Side-chain choices for a minibinder against an Alcaligenaceae GAF domain-containing protein

The site on this GAF domain-containing protein from Alcaligenaceae mixes leucine, methionine and proline with polar and charged side chains, mostly on helices. The chemical problem is to cover that uneven surface closely while leaving its polar groups either a partner or access to water. The binder is a 68-residue miniprotein that meets the site with two helices. Each effect described here rests on a computed assessment of a predicted complex, so neither structures nor outcomes are measured.

Target sequence: MDEMNDAATVSLAPPRPMLLLNEACAAARRCEADSVCHAVDKALGELVGHKLFAVYYLSHEARELVGIYSSRPADLPPGSPHPMGTPSWNDLVISRGQPYIGCDVDDLRWAYDDARQITDLGCTAVLNVPVVVKGETVGMVSLMHDKGWYCDEHVQLAMPFAYLLAPALAAARQLVEVAV

Starting binder sequence: SEDAVVFEFDEDGNIRAYDAQGNEFEFDESLTRLFTEFVKRNKELIDEMPDLARDLVDLFRLVFRMMR

The predicted pose of the binder on its target:
Amino acid sequence: MDEMNDAATVSLAPPRPMLLLNEACAAARRCEADSVCHAVDKALGELVGHKLFAVYYLSHEARELVGIYSSRPADLPPGSPHPMGTPSWNDLVISRGQPYIGCDVDDLRWAYDDARQITDLGCTAVLNVPVVVKGETVGMVSLMHDKGWYCDEHVQLAMPFAYLLAPALAAARQLVEVAV
Amino acid sequence: SEDAVVFEFDEDGNIRAYDAQGNEFEFDESLTRLFTEFVKRNKELIDEMPDLARDLVDLFRLVFRMMR
């Protein structure tokens, strides 16, 4: 029944999103792409939730999203292409660099030519967060879950974590460009 | 949101937060220190990635609302 000191005690611990962001920033300072992807996977799994998390770079020449990380590599291996987006989805997410929330199968059909590429993975909702550097989309993170899982607050939580991947995405894009 | 928040450093290096009208938001002292320590620890990364700073403003706004 002593309520007076709980606020001071609670103030000793940093908010969970800040702790997880600090861990992801530490990984980013080490310039290790796999470590950053793992830190972001962990953070967004805890703060937002996902049954499947993937990171994609946007290939410069082919304009395709190509996976560099997957939380379920047995089901979605790195190197796998992202499902082909409809023209409307490509305009929103790739050209305009805007996040997309797909809440159900009808939204998935709006977003992708073949929604089964998502539903066969056991997911019916998506959160797509493009990574934009100097006005250019260089890649995207994709969170996938059950119907109705994502909301606008999840975008706000995810955006700083997704942006920490920008150096890894730029590096992946540049390596492919040089090899051609 | 119509409630934009601006973060600035004061002369002592502490973060201050302001609404769109320039009114300062108050944090308790421990939250102010935590935000300040985070930004100071990651200053070089933030300076190299200017879009990270913008996204941090949005995250801090969300955290601030969650603590209210």

Each trial is made from, and compared with, the best design so far, called the baseline.

Changing binder Leu52 to Trp makes predicted binding much weaker. Leu52, in the second helix, lies against target Pro160, Tyr163 and Leu164. The variant cannot be placed reliably on the target, so its contacts are unknown, but the indole ring is plausibly too large for the space leucine occupies. Leu52 stays.

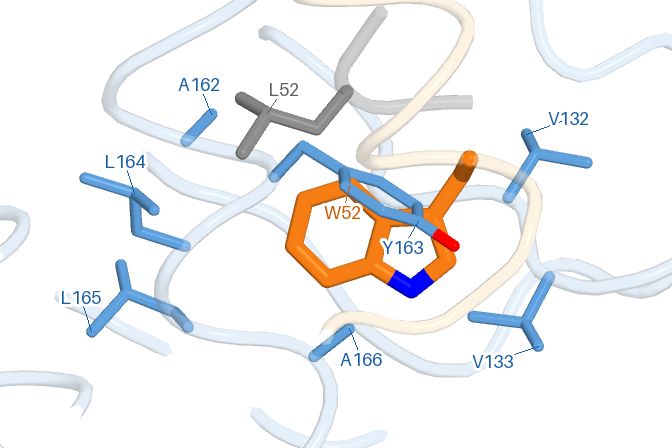
Binder Leu52 to Trp is overlaid on the earlier pose near target Tyr163 and Leu164, with the old side chain gray, the new one orange and target residues blue. In every panel, a dashed line is a polar contact in that particular model; the text counts only contacts that most of the models share.

With Phe38 changed to Asp, the design is predicted to be an inferior binder. Phe38, in the first helix, covers target Met18, Leu21, Asn22 and Cys25, and the variant has no dependable binding position. A short carboxylate probably cannot replace the ring's nonpolar surface, and it is costly to take out of water. The change is dropped.

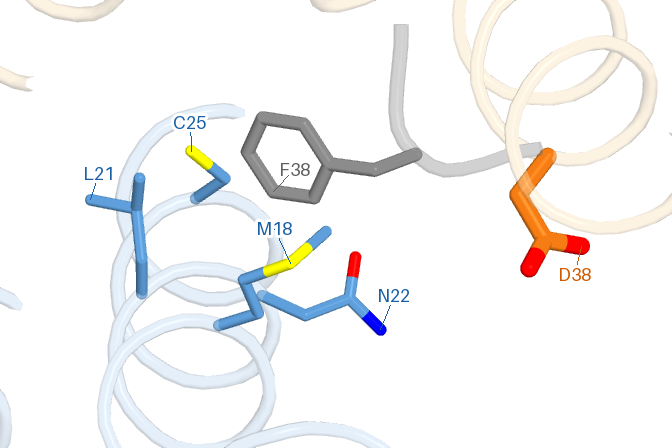
Binder Phe38 to Asp is overlaid on the earlier pose beside target Met18, Leu21, Asn22 and Cys25.

With Asn42 to Arg and Asp51 to Glu on the binder, computed affinity falls far below the baseline. In the first helix, Asn42 hydrogen-bonds to target Asn22 and Arg29 and touches Cys25; in the second, Asp51 rests on target Tyr163. How the variant would sit is uncertain. The new arginine might repel target Arg29, but the effects of the two changes cannot be separated. Neither is kept.

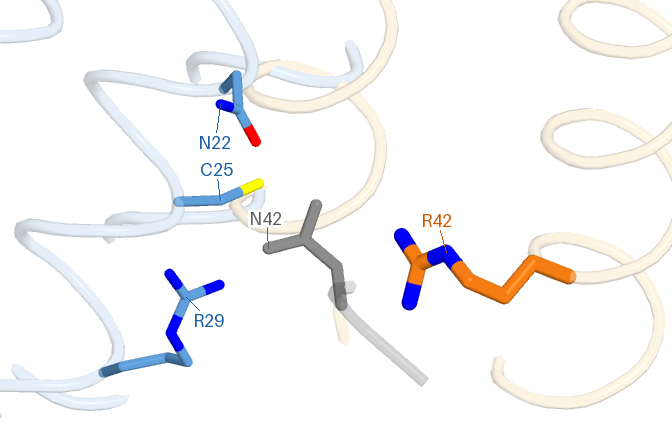
Binder Asn42 to Arg is overlaid on the earlier pose beside target Asn22, Cys25 and Arg29.

The bottom line on binder Arg41 to Gln is that predicted binding is essentially unaffected. This first-helix arginine hydrogen-bonds to target Asn22, whereas glutamine only grazes target Asn22 and Arg29. The lost bond therefore seems to contribute little, and the baseline stands.

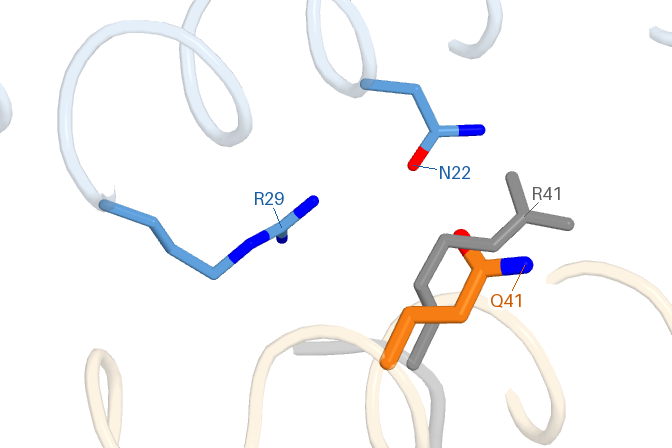
Binder Arg41 to Gln is shown with target Asn22 and Arg29.

There is reason to expect that binder Phe38 to Tyr makes binding to the target much weaker. Tyrosine adds only a hydroxyl to the ring that covers target Met18, Leu21, Asn22 and Cys25, yet no trustworthy arrangement of the complex emerges. The hydroxyl may lack room or a hydrogen-bond partner. Together with the aspartate result, this suggests a preference for a wholly nonpolar side chain, and Phe38 stays.

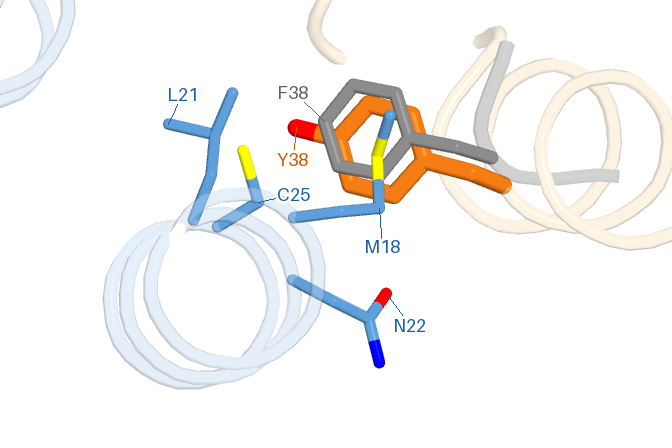
Binder Phe38 to Tyr is shown with target Met18, Leu21, Asn22 and Cys25.

Changing Leu52 to Ile and Leu56 to Lys, both in the binder's second helix, makes modelled binding much weaker. In the baseline, Leu52 meets target Pro160, Tyr163 and Leu164, and binder Leu56 meets target Leu21. The variant's placement is too uncertain to show what replaces these contacts. Isoleucine branches closer to the backbone and lysine brings charge to a nonpolar patch, so either or both could be responsible. Both are dropped.

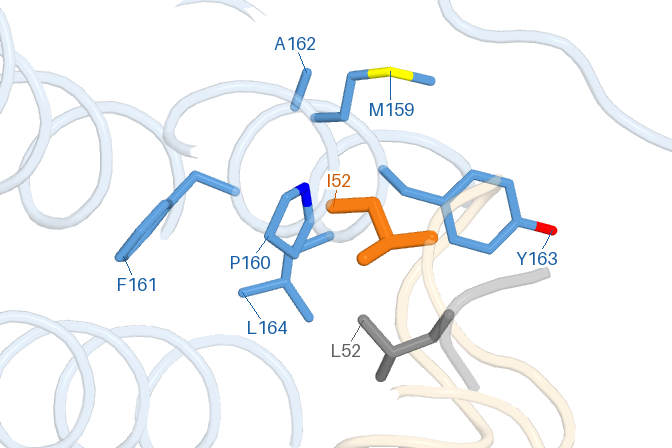
Binder Leu52 to Ile is overlaid on the earlier pose near target Pro160, Tyr163 and Leu164.

With Leu59 changed to Phe, the design is predicted to be a far superior binder. From the second helix, leucine contacts target Leu21, Leu157 and Pro160; phenylalanine keeps these and also reaches target Pro17 and Phe161. The larger ring appears to fill the space between two target helices more completely. Elsewhere, binder Leu34 gains target Met18, while binder Phe38 loses it and binder Leu52 loses target Leu164. Phe59 enters the baseline.

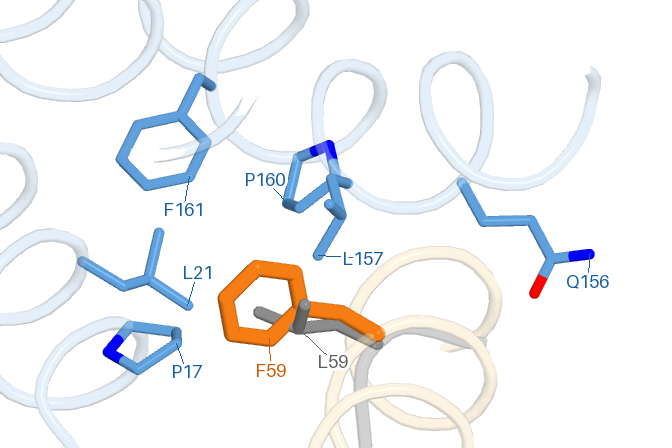
Binder Leu59 to Phe is shown among target Pro17, Leu21, Leu157, Pro160 and Phe161.

With Leu56 to Tyr on the binder, computed affinity drops sharply relative to the new baseline. Leu56 now only brushes target Leu21 and Pro160. Tyrosine settles against that proline, while binder Leu52 loses its contact with it. Binder Phe38 and Met49 also lose target Asn22 and Pro167, respectively, although binder Arg41 gains target Arg29 and binder Phe60 gains target Leu21. The bulky ring seems to make its contact by disturbing the surrounding fit, and Leu56 stays.

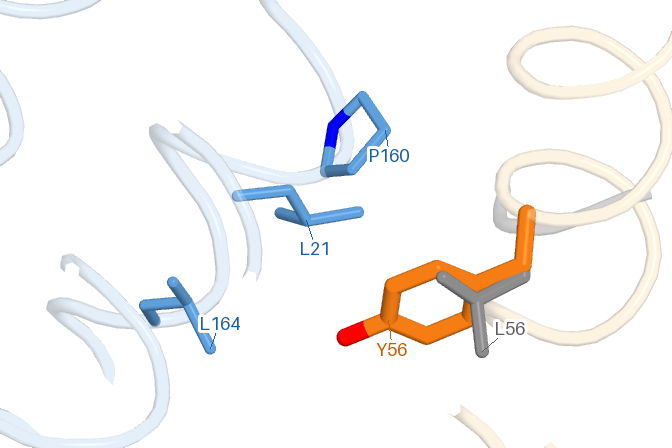
Binder Leu56 to Tyr is shown with target Leu21, Pro160 and Leu164.

For binder Ser30 to Asp together with Asp55 to Pro, the prediction is greatly improved binding. In the first helix, Ser30 has no lasting target contact, whereas Asp30 lies against target Leu12. In the second, Pro55 keeps the aspartate's contacts with target Met159 and Pro160 and adds Tyr163, which binder Met49 and Leu52 give up. Binder Leu34 and Met67 also gain target Leu12, and binder Asp51 gains target Val133.

Proline often disrupts helices, but it may be tolerated this near the start of one, and its nonpolar ring plausibly suits these neighbours better than a carboxylate. Neither change is tested alone, so the credit belongs to the pair, and both are carried forward.

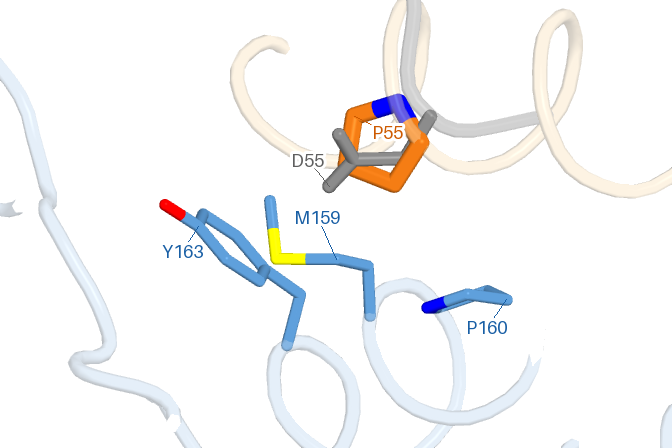
Binder Asp55 to Pro is shown with target Met159, Pro160 and Tyr163.

There is reason to expect that binder Leu31 to Glu makes binding stronger. Neither side chain at this first-helix position makes a persistent contact with the target, so the contacts do not explain the gain. An effect on the binder's own fold or surface charge is possible. Glu31 joins the baseline.

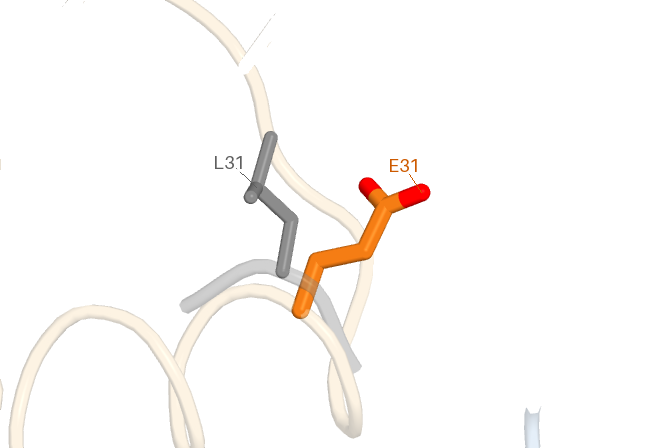
Binder Leu31 to Glu is shown with no target residue close enough to be drawn.

Changing binder Arg33 to Leu makes predicted binding no different to speak of. Arg33, in the first helix, hydrogen-bonds to the backbone of target Leu12, while leucine finds no regular partner. Binder Phe64 meanwhile gains a contact with target Met18. Either the bond is worth little or the new contact offsets its loss. The baseline keeps Arg33.

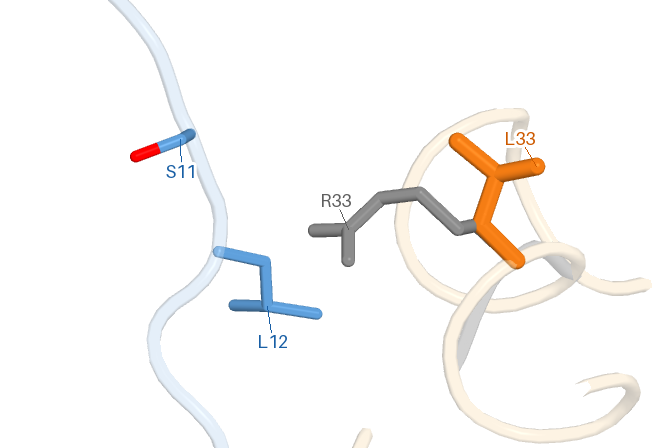
Binder Arg33 to Leu is shown with target Ser11 and Leu12.

With Arg41 changed to Glu, the design is expected to be a roughly equivalent binder. In this baseline Arg41 only skims target Asn22 and Arg29, and glutamate does the same. Opposite charges might be expected to help near target Arg29, but neither removing nor reversing this position's charge matters much, which suggests that it is peripheral. Arg41 remains.

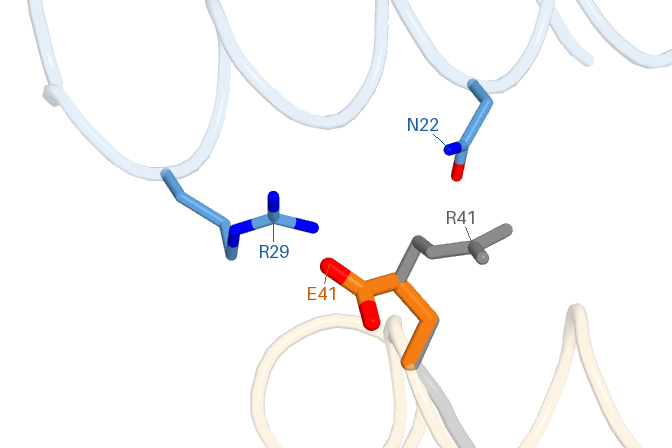
Binder Arg41 to Glu is shown with target Asn22 and Arg29.

With Leu62 to Arg and Met67 to Leu in the binder's second helix, computed affinity about matches the baseline. Arg62 retains leucine's contacts with target Glu153, Gln156 and Leu157 and adds a hydrogen bond to Gln156. Binder Leu67 rests on target Pro15, as methionine does. The preserved packing may explain the even result, although opposing effects could cancel. Neither change is adopted.

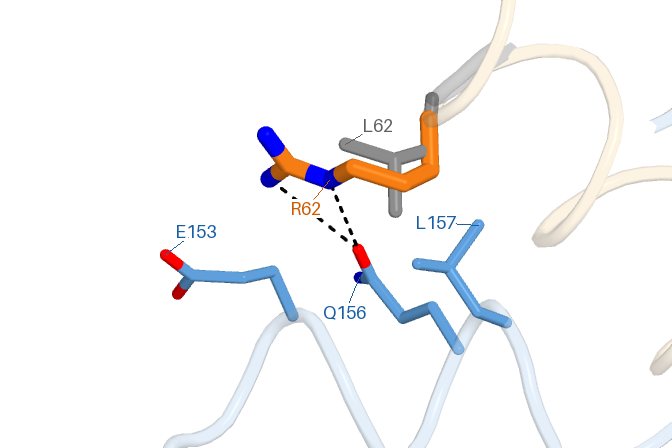
Binder Leu62 to Arg is shown with target Glu153, Gln156 and Leu157.

The upshot of binder Met49 to Asp is that modelled binding is largely unaffected. Met49, in the loop between the helices, lies against target Leu164. Aspartate makes only glancing contact with target Tyr163 and Ala166, and binder Asp51 loses target Val133. These contacts appear dispensable in this baseline, perhaps because a loop can leave a charged group in water. Met49 is retained.

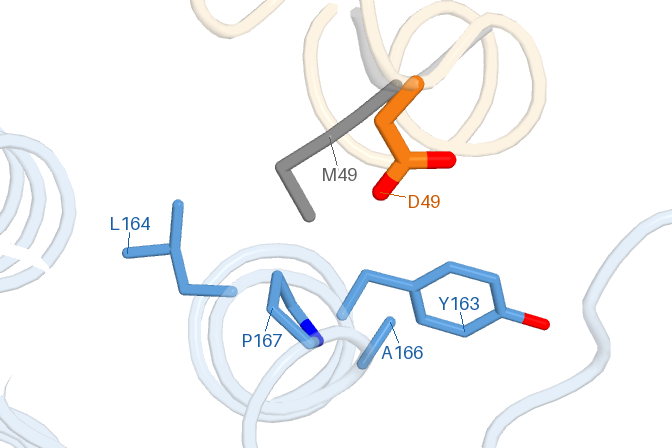
Binder Met49 to Asp is shown with target Tyr163, Leu164, Ala166 and Pro167.

Binder Arg65 to Gln together with Arg68 to Glu can be expected to make binding neither much stronger nor much weaker. These positions, late in the second helix and at the chain's end, have no sustained target contact before or after. The pair makes the binder more negative without a benefit, which argues against net charge alone explaining the Glu31 result. Both arginines stay.

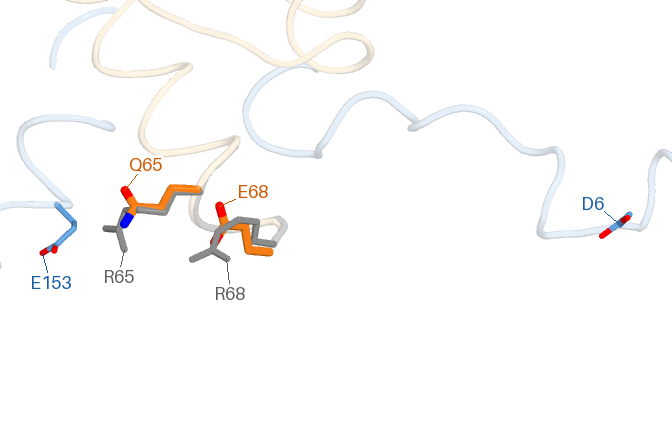
Binder Arg65 to Gln and Arg68 to Glu are shown with target Asp6 and Glu153.

Changing binder Asn42 to Phe leaves predicted binding about the same. Asparagine's hydrogen bonds to target Asn22 and Arg29 give way to a ring lying across target Asn22, Cys25 and Arg29, and the backbone of binder Arg41 picks up a hydrogen bond to target Arg29. The new interactions seem to compensate for the old. Bulk here is thus unlikely to be the sole cause of the earlier loss with Arg42 and Glu51. Asn42 is kept.

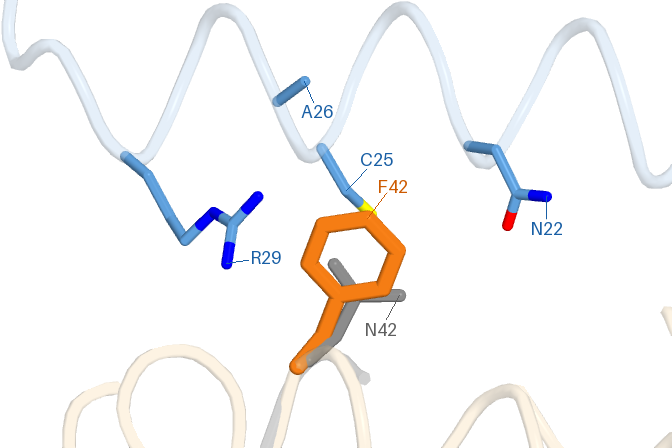
Binder Asn42 to Phe is shown with target Asn22, Cys25, Ala26 and Arg29.

With Leu56 changed to Val, the design is predicted to be a comparable binder. Leucine lightly touches target Leu21 and Pro160, and valine just reaches the proline. Set beside the tyrosine and lysine variants, this suggests a position that contributes little directly but suits a modest aliphatic side chain. The baseline is unchanged.

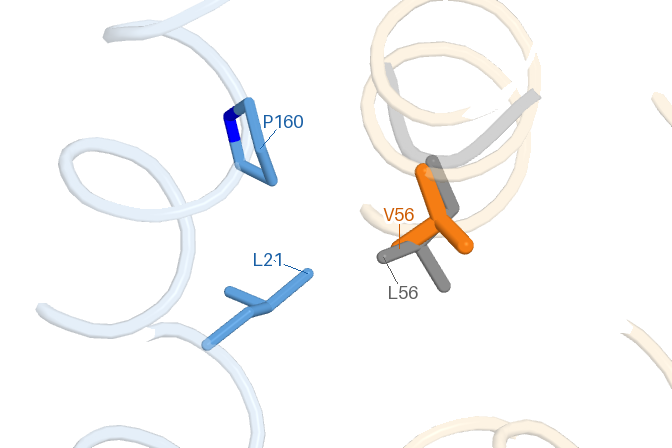
Binder Leu56 to Val is shown with target Leu21 and Pro160.

The best design overall carries Ser30 to Asp, Leu31 to Glu, Asp55 to Pro and Leu59 to Phe. It is predicted to bind far better than the starting design, and its interface is modelled with confidence.

Final binder sequence: SEDAVVFEFDEDGNIRAYDAQGNEFEFDEDETRLFTEFVKRNKELIDEMPDLARPLVDFFRLVFRMMR

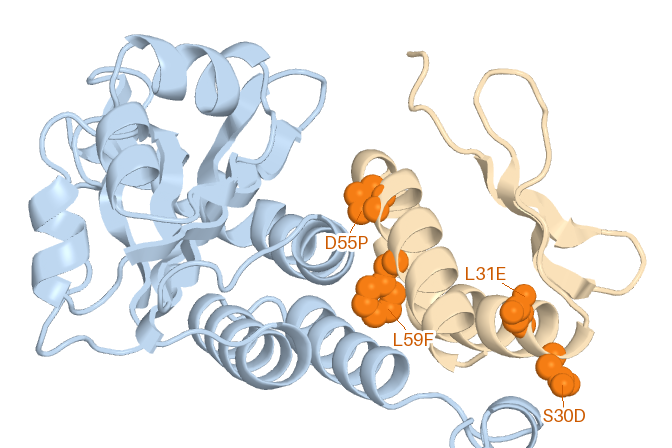
The whole final complex is shown with the target pale blue, the binder pale orange and the side chains that differ from the start as orange spheres.

The predictions favor a closely fitted nonpolar face spanning both binder helices. At its centre are Phe38, against target Met18, Leu21, Asn22 and Cys25, and binder Phe59, which bridges target Pro17 and Leu21 on one side and Leu157, Pro160 and Phe161 on the other. Leucine is the favored residue at binder position 52, beside target Pro160, and leucine or valine serves at 56. Binder Leu34, Leu45, Phe60 and Val63 extend this face, though no trial tests them.

The predictions also favor binder Pro55, against target Met159, Pro160 and Tyr163, in combination with binder Asp30, whose contact with target Leu12 does not persist in the final model. Glutamate is preferred to leucine at binder position 31 despite having no regular target contact. Binder positions 33, 41, 42, 49, 62, 65, 67 and 68 each accept at least one substitution, some in pairs, and variants that gain or lose hydrogen bonds there often fare about the same.

The changes to avoid, on these predictions, are a hydroxyl or carboxylate at binder position 38 and large aromatic rings at 52 or 56. The binder pairs Ile52 with Lys56 and Arg42 with Glu51 are also strongly disfavored, with the share of each change unresolved.